User: I'm looking at a patch of strands and neighbouring loops on Gcu37, a protein from Gammaproteobacteria, and at a nanobody designed to cover it.

Target: MSSYTEKTGRAPDFRVAYKRLPARQRLFQHMRCNVHWAADDDQTRQWSIWPEFESVGREPIPETDEPLECGTATMWVLFDQPEYRQDLRQWLRVGQEGFFMAGAERIAHFTLVELLGREADAQPTAPADGLRPPLT

Starting nanobody: EVQLVESGGGLVQPGGSLTLSCAASGFTFSTFVMAWYRQAPGKKRELVAGISTSGSTDYMDSVKGRFTISRDNAKNSVYLQMNSLRAEDTAVYYCAAIGADNLEDMYWGQGTLVTVSS

A model of the two together, with the target as the first chain:
């Protein structure tokens, strides 16, 4: 099956590092699960963000392969409405924790490790004043 | 063995500044995303700032423009410069390391207390 990049003509929105949790639902490539952000005070709020699981070499796995128990995935925001993406951006931070969800069940823990595509382009630059020892 | 050791916390007046440092050992530092979290009493820990392996930085909204995360891969260290401190910044601050390319677990330091009080 073709990757989401081939189907959509765009880059993924972010990449996560994840670890599968003890759960009934197993992980499978191109599963349509939801995301819950660990710091969200609304314990029922979920977002439709689809994983594309990767091999160790950061290539999408075939649908016939089982995802790694611990690995990486690129993440794809389902709804492209401006208001939805604006509301989502508060959570899209390098280091942010979340869970893959199957209904109410947490099936994997993840951490956002990289913003990609237009989410990388949307990041404000760090302030420069007064500064600082170099970041580089 | 993985170690993350935070330092630089303390008591400071509102409007003041602190620099937090985190010295890392036991892993290949340059392949890890580094982050600062904080936890105030009775609250969930929250991401304050993150820095990717390529040096891209992110901040929670309430600290943008006041806090700066940086890393020095040669010294295996990550820093948080905190300026214009407010009472609501009072928390224990934790350094975290997240493997970006492999299947390693997230690692946490012991924390350093920052108290902002008039």

How do the two meet?

Reply: All structures and binding changes here come from computation rather than experiment. Numbering runs sequentially along each chain, without an antibody scheme.

The nanobody's framework and CDR2 cover target residues R93 to E97, with salt bridges from binder D61 to R93 and binder R45 to E97. In CDR1, V33 rests against target V113, while CDR3 reaches target R58, E97 and T111. This design is the first baseline.

User: What does D101E/D105G do?

Reply: It is predicted to weaken binding greatly. In CDR3, D101 forms a salt bridge with target R58, while D105 has no steady partner. Glutamate keeps the charge but reaches farther, and glycine adds flexibility. The candidate cannot be placed reliably, and either mutation could be responsible.

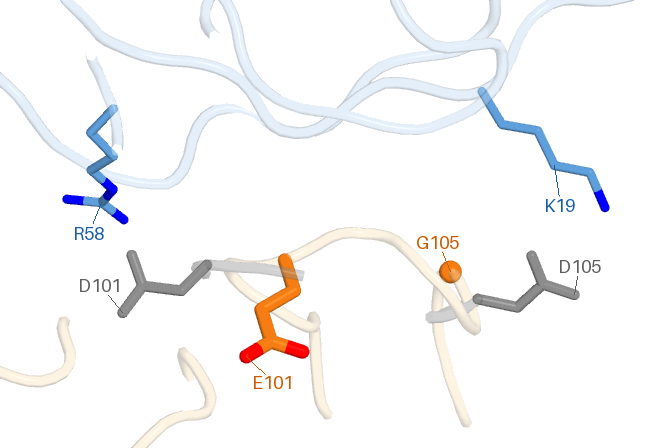
D101E/D105G is overlaid on the baseline pose, with old side chains gray, new ones orange, and target K19 and R58 blue. In every panel, a dashed line is a polar contact in that particular model; only those that persist from model to model count as bonds in the text.

User: And S52L/M106I?

Reply: The modelled interaction gets much weaker. In the baseline, S52 of CDR2 lies against target V94, and M106 of CDR3 against target E97. Leucine adds bulk and isoleucine branches near the backbone, but no dependable arrangement emerges to show which matters.

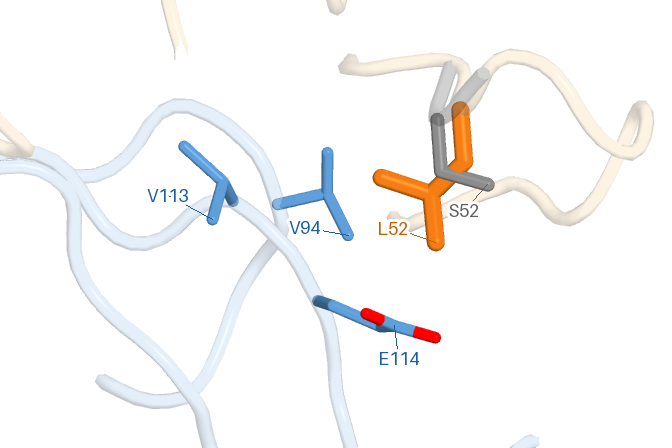
S52L is overlaid on the baseline pose near target V94, V113 and E114.

User: What about I51K/A100G?

Reply: Predicted binding weakens sharply. I51 in CDR2 only grazes target V94, and the backbone of A100 in CDR3 hydrogen-bonds to target R58. The candidate's position is uncertain. Lysine may disturb the nanobody's own packing, or glycine may loosen CDR3.

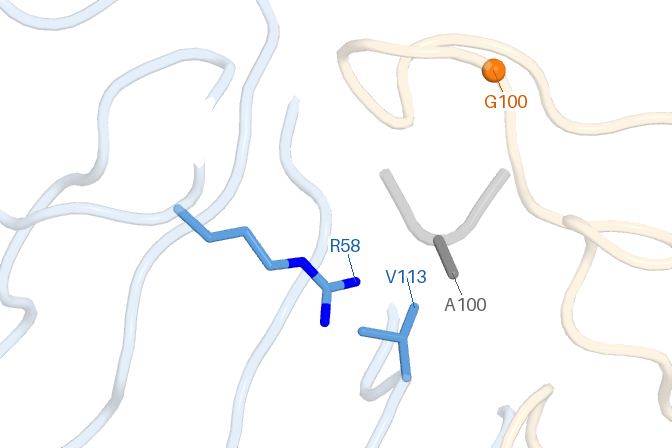
A100G is overlaid on the baseline pose beside target R58 and V113.

User: How does S52E fare?

Reply: This mutation is expected to weaken binding severely. A small serine against target V94 becomes a long, charged residue, and the complex is no longer well defined. Both replacements at 52 are larger, so space may be limited, though the leucine came with a second mutation.

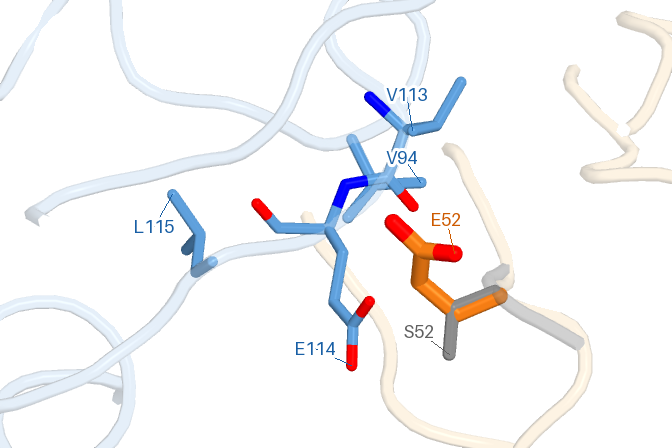
S52E is superimposed on the baseline pose near target V94, E114 and L115.

User: What happens with A100L?

Reply: The computed interaction becomes far weaker, with no trustworthy placement. Leucine retains the backbone that bonds to target R58, so its bulk may be keeping the loop from settling there.

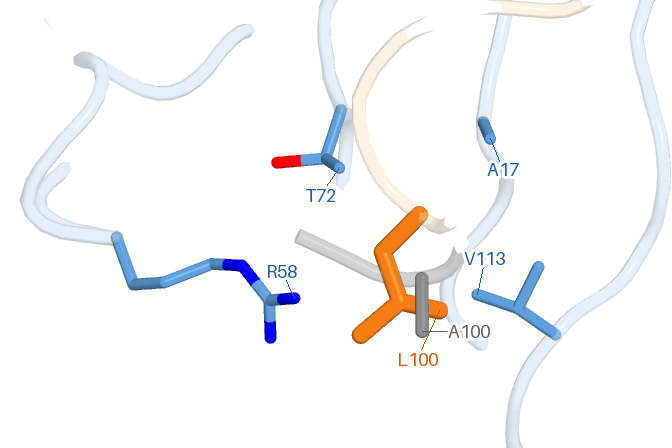
A100L is shown with target A17, R58, T72 and V113.

User: And D101T?

Reply: It is predicted to weaken binding greatly. The salt bridge disappears, and neutral threonine only brushes target R58, G71 and T72. This suggests that the charge pair matters in the current pose.

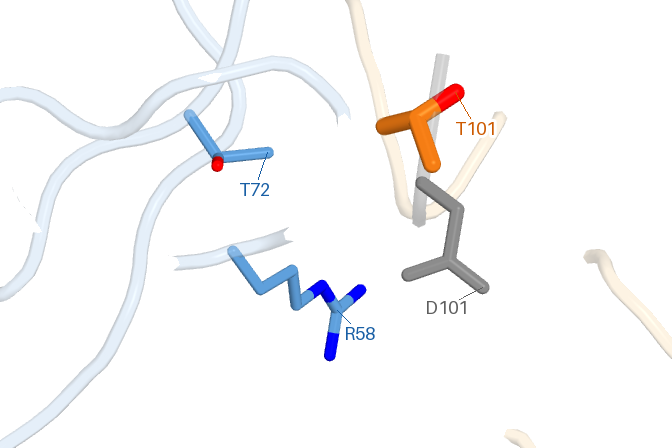
D101T is shown beside target R58 and T72.

User: What does A100D/L103V give?

Reply: A much weaker modelled interaction. Aspartate puts a negative charge where the binder backbone meets target R58, and valine shortens a CDR3 residue with no stable contact. The nearby positive charge might seem inviting, yet no convincing complex forms, and the two effects cannot be separated.

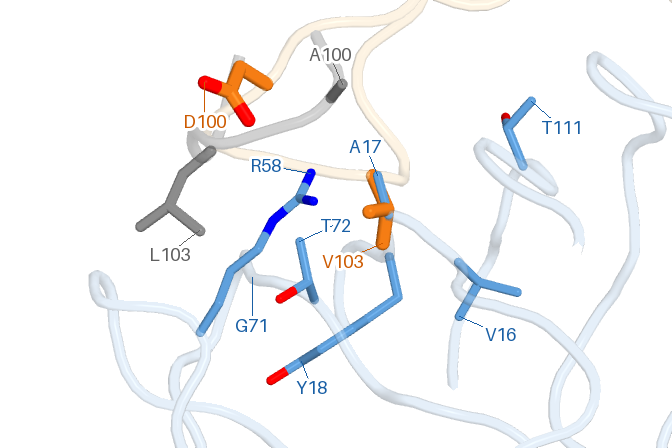
A100D/L103V is overlaid on the baseline pose near target A17, Y18, R58 and T72.

User: How about G50L/I98R?

Reply: Binding is expected to weaken drastically. G50 in CDR2 just reaches target V94, and I98 in CDR3 sits against target T111. The candidate has no settled position, perhaps because leucine crowds the interface or because arginine brings charge into a packing contact.

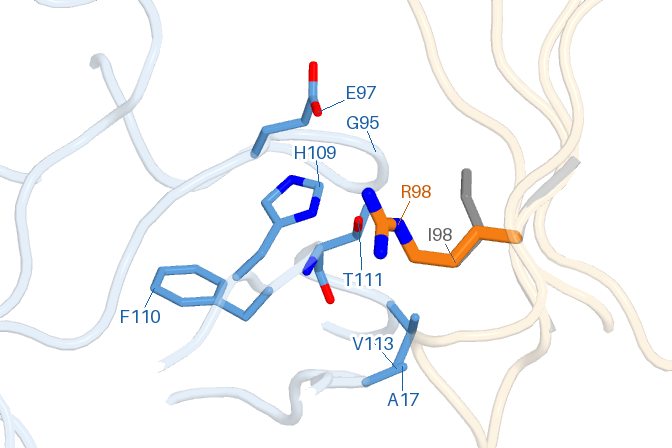
I98R is overlaid on the baseline pose among target E97, H109, T111 and V113.

User: And V33L/D101G?

Reply: The modelled interaction gets far weaker. The pair enlarges the side chain facing target V113 and removes the charge that pairs with target R58. Placement is unreliable, but D101T suggests that losing the charge could be enough.

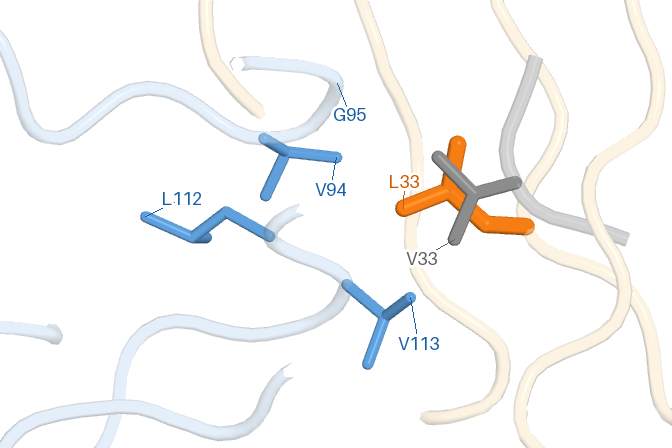
V33L is shown with target V94, G95, L112 and V113.

User: What does V33M do?

Reply: It greatly weakens predicted binding and leaves the docking uncertain. Methionine is hydrophobic like valine but longer, so the contact with target V113 seems to depend on a compact shape.

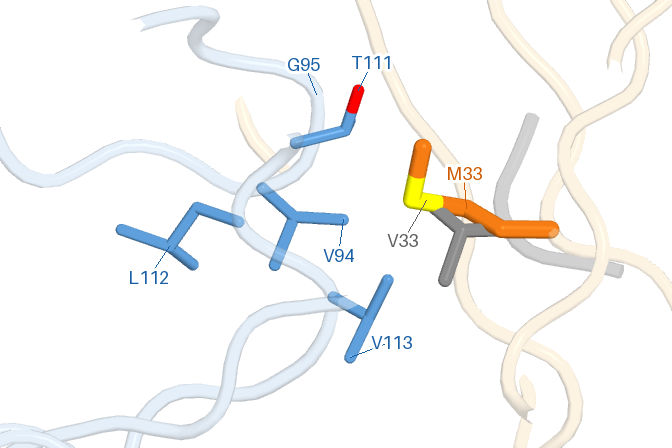
V33M is shown near target V94, T111 and V113.

User: What about G50L/M106I?

Reply: Computed binding is much weaker. The mutations add bulk beside target V94 and reshape the side chain lying on target E97. With no clear pose, and neither mutation yet seen alone, the cause stays open.

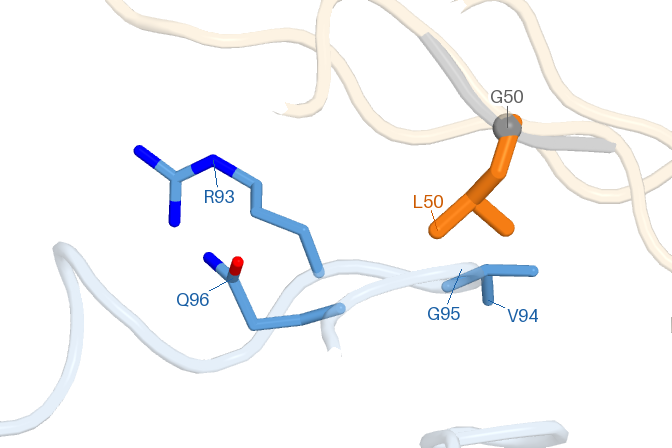
G50L is superimposed on the baseline pose beside target R93, V94, G95 and Q96.

User: And V33M/D105Q?

Reply: This candidate is predicted to weaken binding sharply, and its contacts cannot be trusted. V33M, facing target V113, already causes a large loss alone, so this says little about glutamine at the unengaged binder position 105.

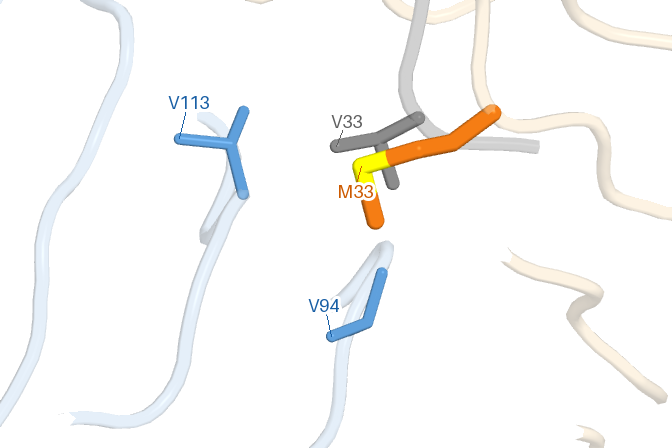
V33M is shown with target V94 and V113.

User: How does D105F fare?

Reply: It is predicted to strengthen binding and becomes the baseline. Where aspartate has no steady partner, phenylalanine nestles against target A17, Y18, K19, H109 and F110. The ring probably buries nonpolar surface on these strands, a job that suits aspartate poorly.

The pose also shifts. Binder I98 gains contact with target V113, and binder A100 with target G71. Binder L47 leaves target R93, and both CDR3 bonds to target R58 disappear, so the D101 salt bridge appears dispensable in this arrangement.

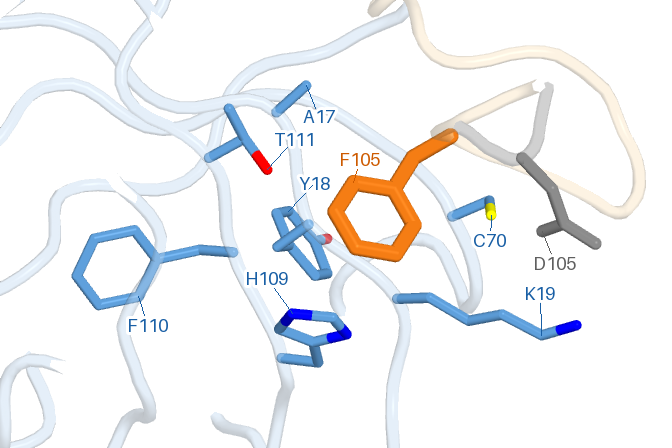
D105F is shown among target A17, Y18, K19, H109 and F110.

User: What does E104L do on that baseline?

Reply: The modelled interaction gets much weaker. Here E104 in CDR3 forms a salt bridge with target K19. Leucine cannot supply that charge, which may explain why the nanobody loses its defined position.

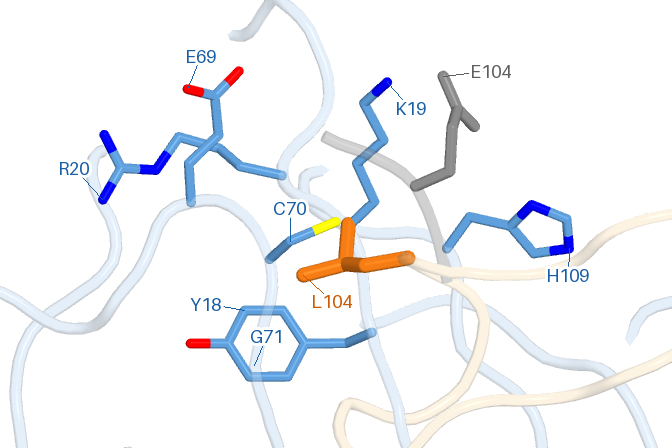
E104L is overlaid on the baseline pose near target K19, R20, E69 and H109.

User: And G50S?

Reply: It is expected to weaken binding greatly. Serine turns a glancing contact into a hydrogen bond with the backbone of target V94, but the pose moves. Although binder K44 gains target A39, binder V33, L47 and A100 lose their packing against target V113, Q96 and G71, respectively. The new bond seems a poor trade, and even a small side chain may be too much here.

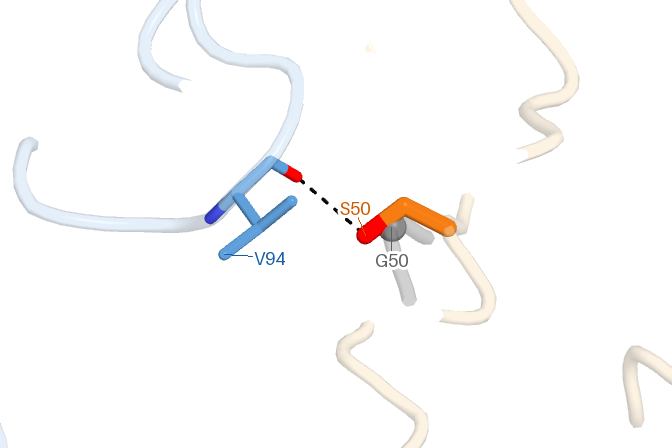
G50S is shown beside target V94.

User: What about Y59T/F105I?

Reply: The modelled interaction gets stronger, and both mutations enter the baseline. Isoleucine touches the same target residues as phenylalanine, so that patch does not appear to need an aromatic ring. In CDR2, position 59 gives up its backbone hydrogen bond to target R93 and now only skims it.

Meanwhile, binder M60 settles against R93, and the positive binder K64 is no longer close to that arginine, which may ease repulsion. Binder Y37 and I98 lose packing with target E97 and V113, respectively. Neither mutation can be credited alone.

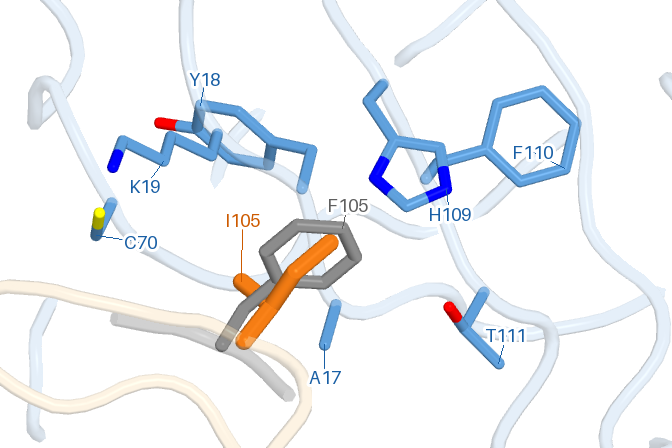
F105I is shown among target A17, Y18, K19, H109 and F110.

User: How does D58L/T59D do?

Reply: Predicted binding weakens severely. D58 in CDR2 lies against target R93 and V94 and hydrogen-bonds to the V94 backbone, while T59 hardly reaches R93. Leucine's side chain cannot make that bond, a plausible cause, but the complex is unresolved and T59D may contribute.

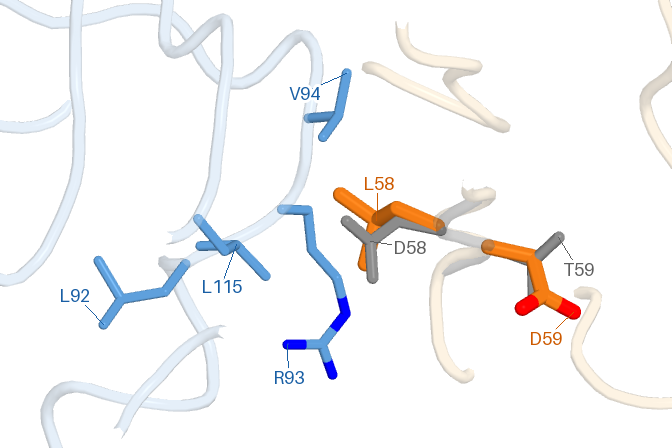
D58L/T59D is overlaid on the baseline pose near target L92, R93, V94 and L115.

User: And M106I?

Reply: It makes the computed interaction far weaker, with no reliable pose. In this baseline, methionine spans target E97, H109 and T111, and a shorter, branched isoleucine probably cannot follow that surface. This fits the earlier pairs containing M106I, without clearing their other mutations.

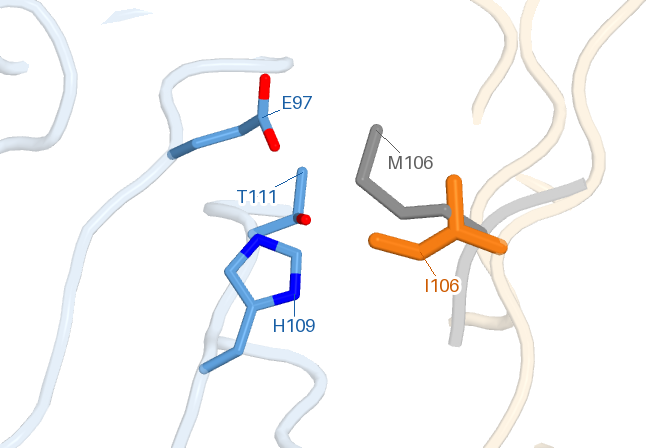
M106I is superimposed on the baseline pose beside target E97, H109 and T111.

User: Which design comes out best, and what does this target want?

Reply: The best carries Y59T/D105I relative to the start and is predicted to bind much more strongly, with a confidently modelled interface.

Final nanobody: EVQLVESGGGLVQPGGSLTLSCAASGFTFSTFVMAWYRQAPGKKRELVAGISTSGSTDTMDSVKGRFTISRDNAKNSVYLQMNSLRAEDTAVYYCAAIGADNLEIMYWGQGTLVTVSS

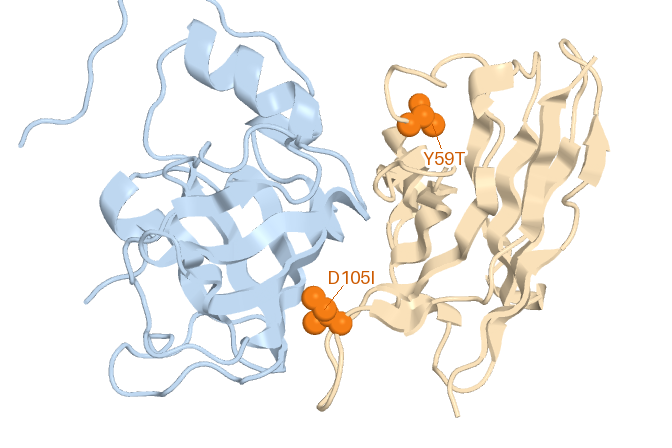
The final complex shows the target in pale blue and the binder in pale orange, with the Y59T/D105I side chains as orange spheres.

The predictions favor a hydrophobic side chain at binder 105, isoleucine or phenylalanine, against target A17, Y18, K19, H109 and F110. On either side, they favor glutamate at 104 to pair with target K19 and flexible methionine at 106. Compact binder V33 meets target V113, and binder I98 meets target T111.

Along the target's R93 to E97 stretch, binder D58 and Y37 hydrogen-bond to the backbone, L47 adds packing, and D61 and R45 supply salt bridges, though no candidate tests those framework residues.

The predictions argue against adding a side chain at binder G50, enlarging V33, S52 or A100, branching at 106, or removing the charge at 104. They favor covering more of the target's strands while keeping the close fit around its V94.